# Designing a nanobody against a Streptomyces tetratricopeptide repeat protein

The target is a tetratricopeptide repeat protein from Streptomyces, possibly one domain of it: MLSRHNLASALARQGEHAEAARLLQQALDDHARVLGVTHPHTLASRDSLGLALDAMGEHAEAVRLHRQTLDDRIRVLGSNHPATSTSRHILASALARMGEREEAVRLATTDPR

The starting binder is a nanobody, numbered here sequentially along its chain: QVQLQESGGGLVQAGGSLRLSCAVSGSTVSRYQMDWYRQAPGKQRELVASLDTDGGTLYADSVKGRFTITRDNAKNTVYLQMNSLKPEDTAVYYCHAINLEGYPEGGPEPYWGQGTQVTVSS

Predicted starting complex, target first:
């Protein structure tokens, strides 16, 4: 469990994004089963899987996962929590890569309310 | 220990220009998505400009055409060139960095500068 994120990072540096995504999917599934679907480590693994999918050109699936993680963090931690802000940046980056620039800007901007 | 240090803020007349700098230490600026945010009194912090690791840019509508984000890898610094400044641009401007190319166990860690004040008088 612990080493799969490190190994996935090393694989990504070598350009092996599909294998990195496979390891991160395994880490996500194990964390969700053992720790729960909204546990911080589970959410971190989902972030990582979405980033790896985006690196593979799977932008729509990356956006779907990042949106799910953002929604979960808003629910669990609130809109103003630093981790929720990080989820917004990640989702905005994925949306921008898909060409959804207006939504990306809106999401990256902190809501006054 | 990644640290971000903004500079270049100050008082400027409407219609004038400023260039903000964000010096990065403890890591290499090209590894990060670099952003500028601003916060005016009584308002929430808002995105101004973003520059990803591939050179893609994103701007808030309120600054598009007037502001430009750039990176100088040799100086390990990100800039925000602000032209045609308006009183509405008055805010504290913050540099923000996040590395989205690794998979740390705790998720990506963001870094923030301490901010630099920009005041645009009419």
């Amino acid at each position: 469990m612990l080493s799969r994120h490190n190994l996935a990072s090393a694989l990504a540096r070598q350009g092996e994004h599909a294998e990195a995504a496979r390891l991160l999917q395994q880490a996500l599934d194990d964390h969700a089963r053992v720790l729960g679907v909204t546990h911080p480590h589970t959410l971190a693994s989902r972030d990582s899987l979405g980033l790896a999918l985006d690196a593979m050109g799977e932008h729509a699936e990356a956006v779907r996962l990042h949106r799910q993680t953002l929604d979960d963090r808003i629910r669990v931690l609130g809109s103003n929590h630093p981790a929720t802000s990080t989820s917004r940046h990640i989702l905005a980056s994925a949306l921008a890569r898909m060409g959804e620039r207006e939504e990306a800007v809106r999401l990256a901007t902190t809501d006054p309310r | 220990q990644v640290q971000l240090q903004e500079s270049g803020g100050g008082l400027v007349q409407a219609g004038g220009s400023l260039r903000l700098s964000c010096a990065v230490s403890g890591s290499t600026v090209s590894r990060y998505q670099m952003d500028w945010y601003r916060q005016a009194p009584g308002k929430q912090r808002e995105l101004v400009a973003s520059l990803d690791t591939d050179g893609g840019t994103l701007y808030a509508d309120s600054v598009k055409g007037r502001f430009t984000i750039t990176r100088d890898n040799a100086k390990n610094t990100v800039y925000l060139q602000m032209n045609s400044l308006k009183p509405e641009d008055t805010a504290v401007y913050y540099c923000h960095a996040i590395n989205l190319e690794g998979y740390p166990e705790g998720g990506p860690e963001p870094y923030w500068g301490q901010g630099t004040q920009v005041t645009v008088s009419s």

Everything below is computed, not measured: the structures are modelled, and each verdict on binding is a prediction drawn from how a model rates the interface.

## CDR1 and the far side of CDR3

Q: The first edit is G107S, in the binder's CDR3. Gly107 makes only slight contact with the target's Ala44. Does G107S leave the target bound more firmly than the parent, the best design so far, does?

A: No, much less firmly, by prediction. The model no longer settles on a reliable placement for Ser107, so its new contacts can't be read. Glycine has no side chain, and this spot may have little room for one. The starting design remains the parent.

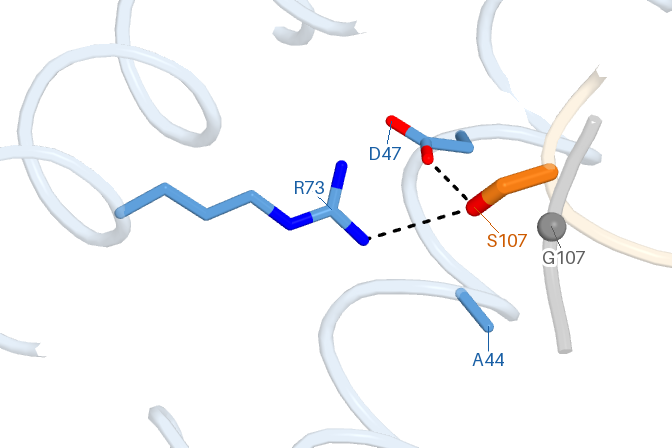
G107S in close-up, with the old side chain in gray, the new one in orange and the target's Ala44, Asp47 and Arg73 in blue. In every panel, a dashed line is a polar contact in that particular model; the discussion ignores those that don't recur across predictions.

Q: Next comes R31S + Q33N, both in CDR1. Arg31 has no steady contact with the target, while Gln33 hydrogen-bonds to the target's Ser93. What verdict would you give R31S + Q33N for binding?

A: Favourable; predicted binding goes up. Yet Ser31 still has no steady contact, and Asn33 only grazes Ser93 without the old hydrogen bond. The contacts don't explain the gain, and the two edits aren't separated. Both carry forward in the new parent.

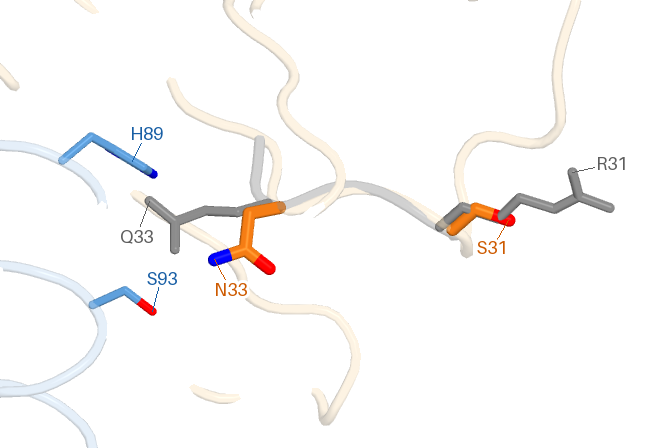
R31S + Q33N in close-up, with the target's His89 and Ser93.

Q: This round pairs H96Q + Y103W in CDR3. His96 lies against the target's His89. Tyr103 sits in a pocket formed by Ala8, Ser9, Ala12, Leu24, Ser48, Leu51 and Ala52, and its backbone hydrogen-bonds to His5 and Ser9. Would the binder bind better or worse after this change?

A: Much worse, the model predicts. Neither new residue gets a trustworthy placement. Tryptophan is bulkier than tyrosine and may not suit the pocket, but glutamine also removes an aromatic ring, so the blame can't be assigned. The parent stays.

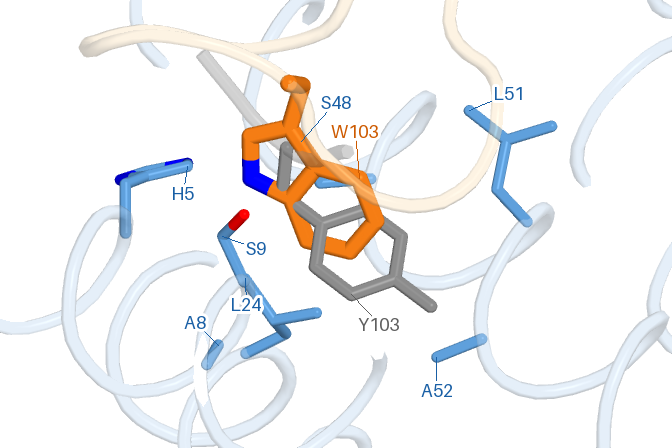
Y103W in close-up, with the target's His5, Ala8, Ser9, Leu24, Ser48, Leu51 and Ala52.

Q: Now E105R + G107S, again in CDR3. Glu105 lies against the target's His5, and Gly107 just reaches Ala44. Does the pair cost us anything in binding?

A: Yes, a great deal of predicted binding is lost, and neither new side chain is placed with confidence. G107S alone was already sharply unfavourable in the starting design, so it may account for much of this. What E105R adds is unknown. The parent is unchanged.

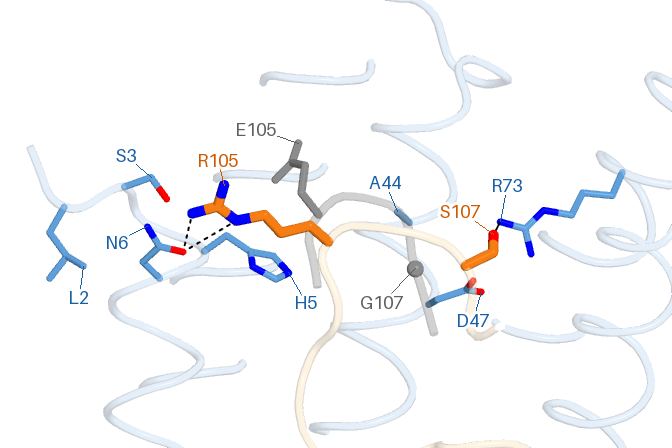
E105R + G107S in close-up, with the target's Leu2, Ser3, His5, Asn6, Ala44, Asp47 and Arg73.

## Around Thr86, His89 and Arg97

Q: P110Q changes a CDR3 proline that makes light contact with the target's Thr86. Is binding diminished in the P110Q variant?

A: Yes, severely diminished by prediction, even though Gln110 gains a hydrogen bond to Thr86. The contacts alone don't explain this. One possibility is that the loop misses proline's rigidity, which a single new polar contact may not repay. The parent stands.

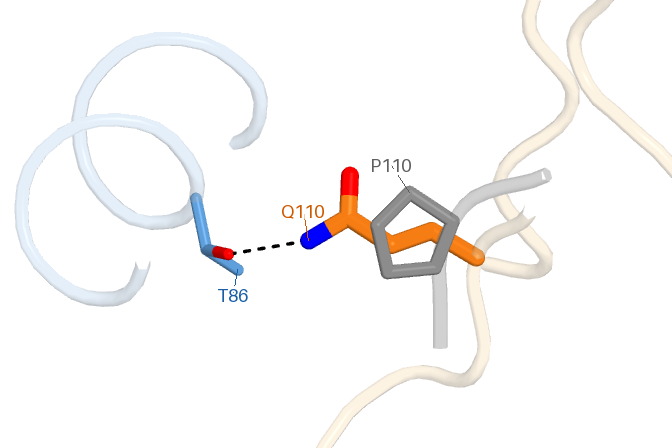
P110Q in close-up, with the target's Thr86.

Q: The next round is D54G + I98F. Asp54, in CDR2, forms a salt bridge with the target's Arg97; Ile98, in CDR3, brushes Thr86. Would one anticipate a drop in predicted binding from the parent to this variant?

A: Yes, a large drop is predicted. Phe98 does find new contact with His89 and Ile90, but Gly54 has no steady contact at all. Losing a charge pair with Arg97 is a likely cost, though the pairing leaves each edit's share open. The parent remains.

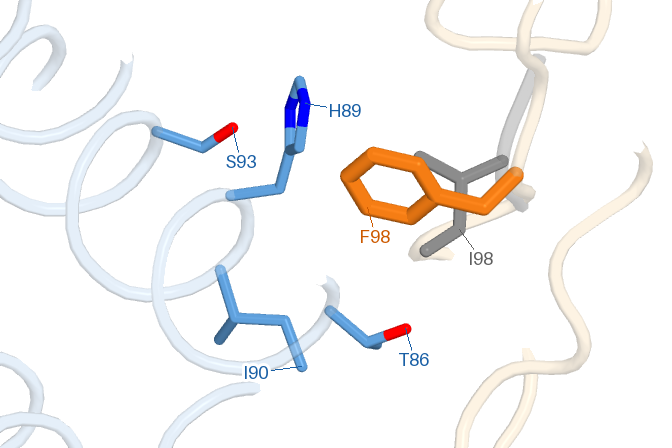
I98F in close-up, with the target's Thr86, His89, Ile90 and Ser93.

Q: N33S + G102T touches CDR1 and CDR3 together. In the parent, Asn33 lightly meets the target's Ser93, and Gly102 lightly meets Ser9 and Leu51. Does N33S + G102T leave the target bound more firmly?

A: No, far less firmly, according to the prediction. The whole binder shifts: Ser33 now grazes His89, Thr102 touches only Leu51, and Ile98 comes to rest against His89. The move suggests that the old arrangement no longer suits the loops, but doesn't say which edit is responsible. Neither is kept.

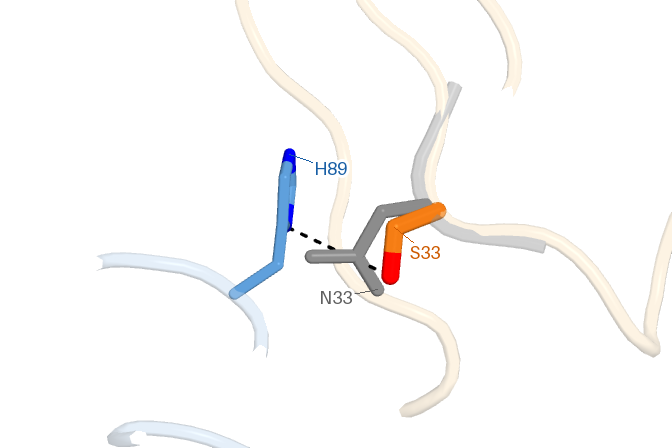
N33S in close-up, with the old binder laid onto the new pose and the target's His89 shown.

Q: Y103L returns to the pocket residue, this time alone. Tyr103 touches the target's Ala8, Ser9, Ala12, Leu24, Ser48, Leu51 and Ala52, with backbone hydrogen bonds to His5 and Ser9. What verdict would you give Y103L?

A: Unfavourable; predicted binding goes down. Leu103 keeps contact with Ser9, Ala12, Ser48 and Leu51 and its backbone bond to His5, while Gly102 takes over the backbone bond to Ser9. Leucine is smaller and has no aromatic ring, so it probably fills the pocket less well. Tyr103 stays in the parent.

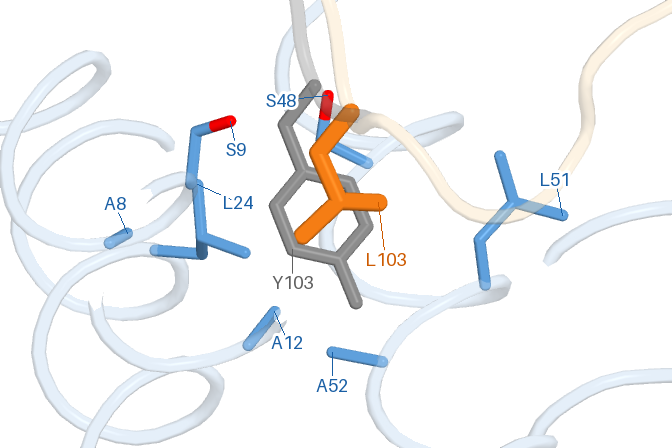
Y103L in close-up, with the target's Ala8, Ser9, Ala12, Leu24, Ser48, Leu51 and Ala52.

Q: L100F enlarges a CDR3 side chain that makes slight contact with the target's Leu51, Ile90 and Ser93. Would the binder bind better or worse after L100F?

A: Worse, by prediction. Phe100 presses more fully against the same three residues, but Asp54 loses its salt bridge with Arg97. The bulkier ring may gain local contact at the expense of the CDR2 charge pair. Leu100 is retained.

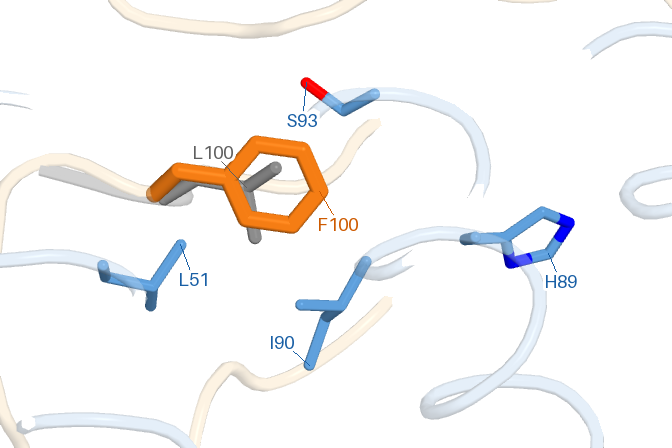
L100F in close-up, with the target's Leu51, His89, Ile90 and Ser93.

## CDR3 and CDR1 between Arg13 and His89

Q: H96Y + G102D makes two CDR3 edits. His96 lies against the target's His89, and Gly102 skims Ser9 and Leu51. Does H96Y + G102D cost us anything in binding?

A: No, it gains predicted binding. Tyr96 keeps the contact with His89, and Asp102 forms a salt bridge with the target's Arg13. That new pairing of opposite charges is a plausible source of the gain, though H96Y may contribute too. Both edits enter the new parent.

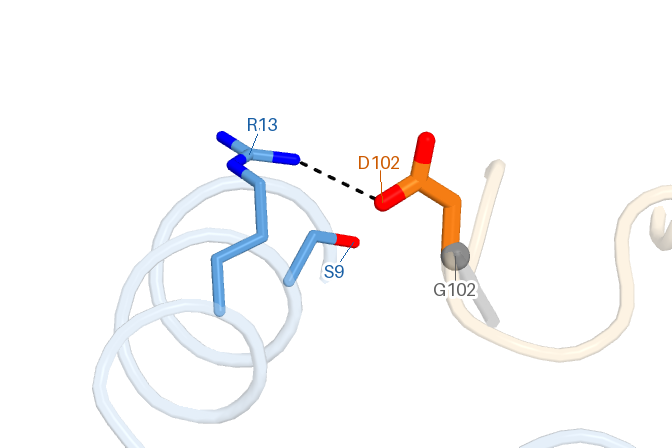
G102D in close-up, with the target's Ser9 and Arg13.

Q: The next pair is E105L + P110E, also in CDR3. Glu105 hydrogen-bonds to the backbone of the target's Leu2 and to His31, and lies against Leu2 and His5. Pro110 lightly touches Thr86. Is binding diminished in this variant?

A: Yes, diminished, the model predicts. Leu105 contacts Leu2, His5 and His41, and Glu110 hydrogen-bonds to Thr86. Leucine can't replace the glutamate's polar contacts, which may matter here, but losing Pro110 could matter as well. The parent holds its place.

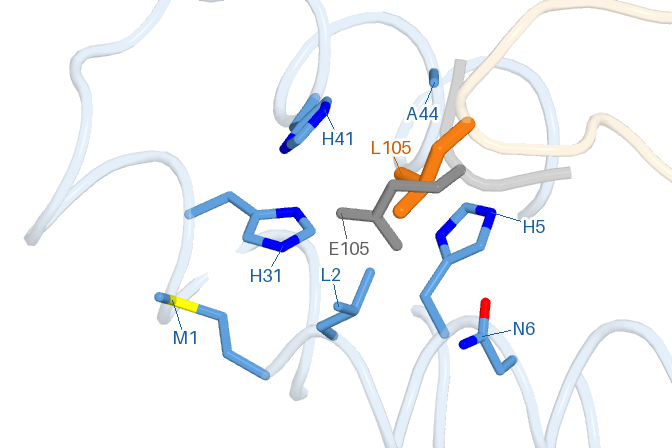
E105L in close-up, with the target's Met1, Leu2, His5, Asn6, His31, His41 and Ala44.

Q: Y96D tests a single CDR3 position, where Tyr96 lies against the target's His89. Would one anticipate predicted binding below the parent's?

A: Yes, well below it. Asp96 hardly meets His89. Asp35 moves into contact with that histidine and Pro104 gains a backbone hydrogen bond to His5, but evidently neither compensates. The small, charged aspartate probably can't replace the tyrosine's broad aromatic surface. Tyr96 stays.

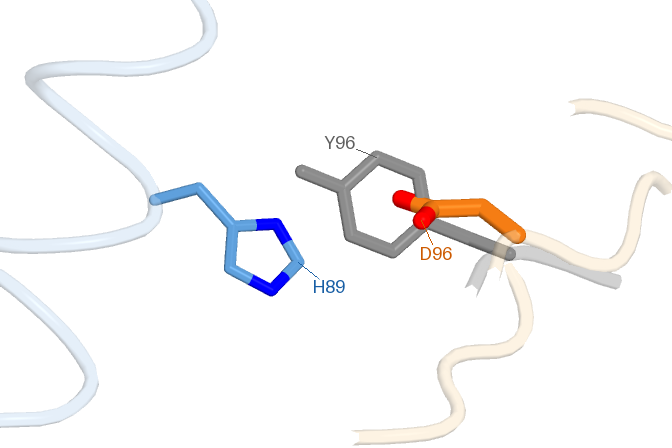
Y96D in close-up, with the target's His89.

Q: D35T is in CDR1, where Asp35 hydrogen-bonds to the target's His89. Does D35T leave the target bound more firmly than the parent does?

A: Yes, more firmly, by prediction. Thr35 lies against His89 instead, and Asn33 switches its hydrogen bond from Ser93 to His89. Asp102 gains a hydrogen bond to Ser9, and Pro104 a backbone one to His5. An uncharged, compact side chain seems to suit this spot. D35T joins the parent.

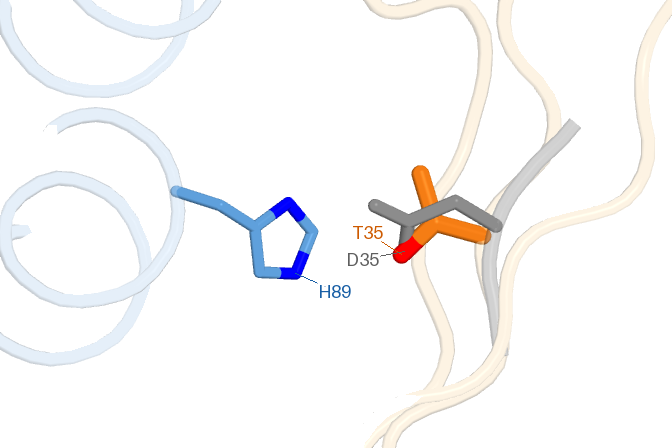
D35T in close-up, with the target's His89.

## The CDR3 loop and the CDR2 charges

Q: D102N + Y103F changes two neighbours in CDR3. Asp102 has a salt bridge with the target's Arg13 and a hydrogen bond to Ser9. Tyr103 fills its pocket from Ala8 to Ala52, with backbone bonds to His5 and Ser9. What verdict would you give the pair?

A: Neutral; predicted binding is flat. Asn102 still hydrogen-bonds to Arg13, and Phe103 keeps every contact Tyr103 had. Asn33's hydrogen bond returns to Ser93, and Arg45 loses a backbone bond to Thr110. Phenylalanine probably suffices because it keeps the aromatic ring. The parent doesn't change.

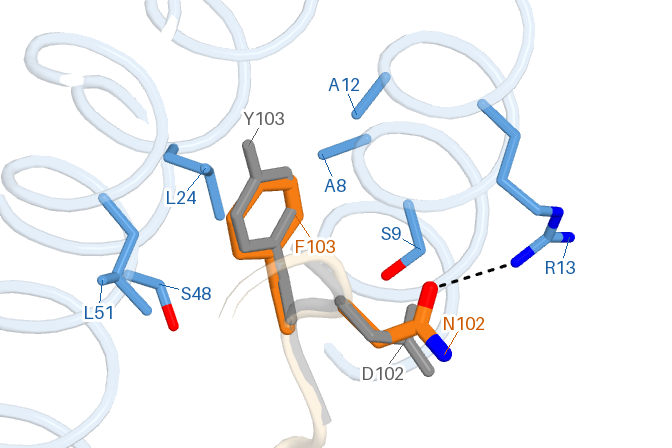
D102N + Y103F in close-up, with the target's Ala8, Ser9, Ala12, Arg13, Leu24, Ser48 and Leu51.

Q: Y96H + P104L is next. Tyr96 lies against the target's His89, and the backbone of Pro104 hydrogen-bonds to His5. Would the binder bind better or worse with both CDR3 edits?

A: Much worse, by prediction, with neither new residue reliably placed. Histidine at 96 served in earlier parents, so P104L is the likelier culprit, perhaps because leucine lacks proline's rigidity. The rest of the binder has changed since then, so this remains tentative. The parent is kept.

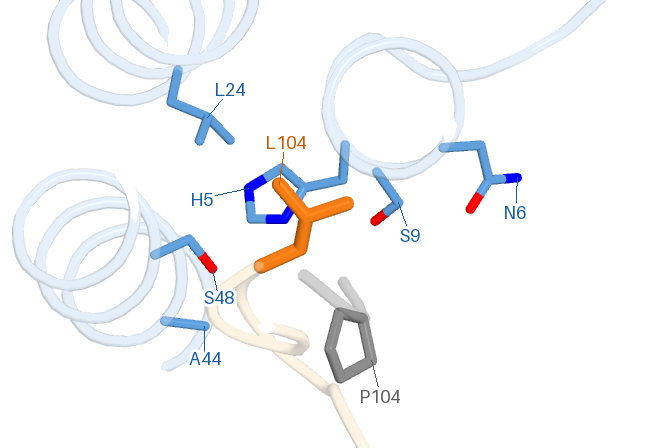
P104L in close-up, with the variant laid onto the earlier design's pose and the target's His5, Asn6, Ser9, Leu24, Ala44 and Ser48.

Q: Y103F now stands alone, at the CDR3 residue in the pocket lined by Ala8, Ser9, Ala12, Leu24, Ser48, Leu51 and Ala52. Does it cost us anything in binding?

A: No cost; predicted binding holds. Phe103 keeps all the pocket contacts and both backbone hydrogen bonds, although Asp102 loses its bond to Ser9. Tyr103's hydroxyl has no recorded partner on the target, so it is probably dispensable. With no gain, the parent keeps tyrosine.

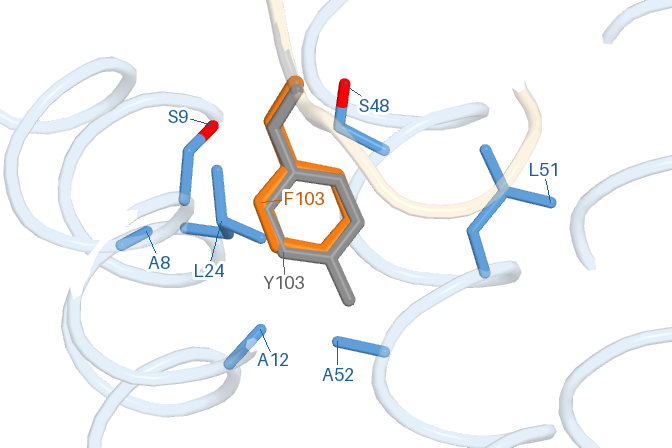
Y103F in close-up, with the target's Ala8, Ser9, Ala12, Leu24, Ser48, Leu51 and Ala52.

Q: E105S shortens a CDR3 side chain that hydrogen-bonds to the target's Ser3 and lies against His5. Is binding diminished in the E105S variant?

A: No, it is predicted to be undiminished. Ser105 still touches His5 but gives up the bond to Ser3, which suggests that this bond adds little. Glu105 stays in the parent.

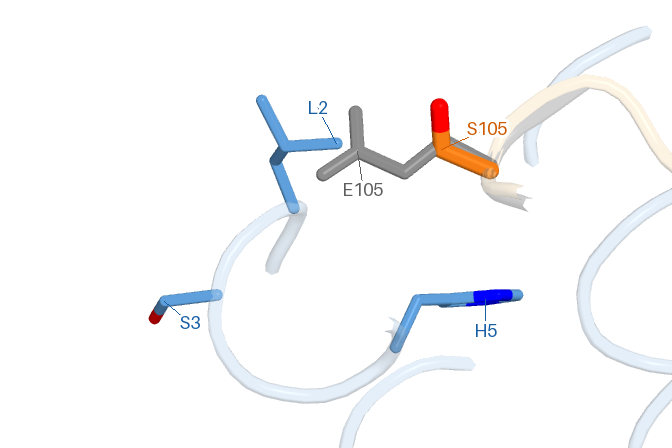
E105S in close-up, with the target's Leu2, Ser3 and His5.

Q: D52P + P108G joins CDR2 and CDR3. Asp52 forms a salt bridge with the target's Arg97, and Pro108 lies against Ile90. Would one anticipate a loss of predicted binding relative to the parent?

A: Yes, a large loss is predicted. Neither Pro52 nor Gly108 has a steady contact. Glu105 picks up His31, but Asn33 loses its hydrogen bond to His89, and contacts from Tyr37 and Leu58 fall away too. The lost charge pair with Arg97 is a likely factor, not separable from P108G. The parent survives intact.

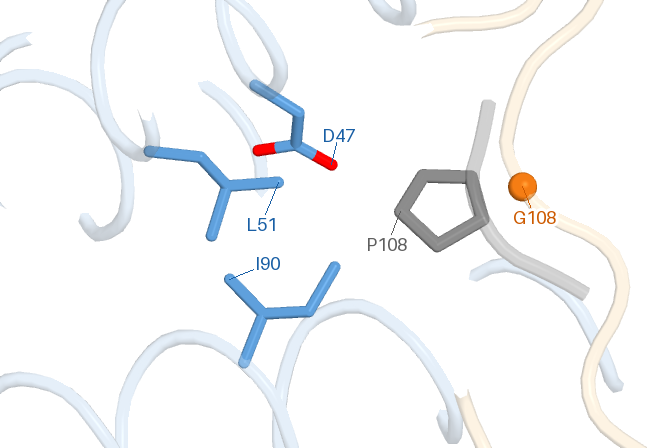
P108G in close-up, with the target's Asp47, Leu51 and Ile90.

## The interface as a whole

The best design is the parent from the D35T round, carrying R31S + Q33N + D35T + H96Y + G102D. It is predicted to bind far better than the starting nanobody: QVQLQESGGGLVQAGGSLRLSCAVSGSTVSSYNMTWYRQAPGKQRELVASLDTDGGTLYADSVKGRFTITRDNAKNTVYLQMNSLKPEDTAVYYCYAINLEDYPEGGPEPYWGQGTQVTVSS

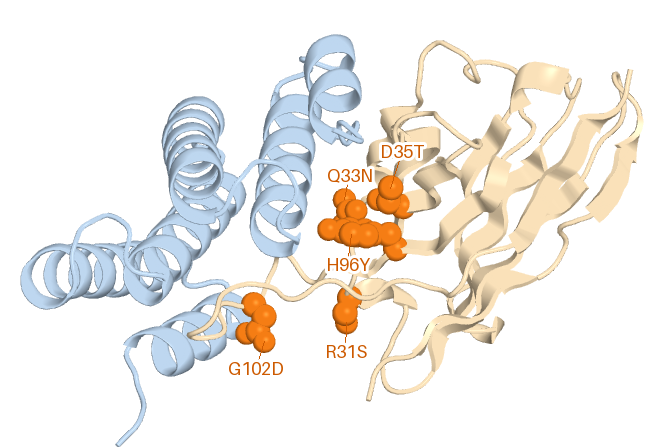
The whole final complex, with the target in pale blue, the binder in pale orange and the side chains that differ from the start as orange spheres.

What do the predictions favor against this target? First, an aromatic side chain at 103, filling the pocket between Ala8 and Ala52. Tyrosine and phenylalanine come out about equal, and leucine is worse. Tryptophan was tried only alongside H96Q, in a pair that fared badly.

Around His89, they favor an aromatic residue at 96 and threonine at 35. Tyrosine works at 96, histidine served in earlier parents, and aspartate is strongly disfavored. Asparagine at 33 fits the best design, though its own contribution was never isolated.

Charge matters at the edges. Aspartate at 102 suits Arg13, and asparagine there held up alongside Y103F. Aspartates at 52 and 54 both face Arg97 and look worth keeping, although each was removed only together with another edit.

The rest of CDR3 calls for restraint. Keep glycine at 107, proline at 110 and leucine at 100. Prolines at 104 and 108 also look prudent to keep, on less certain evidence from paired edits. Position 105 tolerates serine, while arginine and leucine there appeared only in losing pairs. Above all, a new contact is no guarantee of a better binder: P110Q and L100F both gained contact locally and were still predicted to bind worse.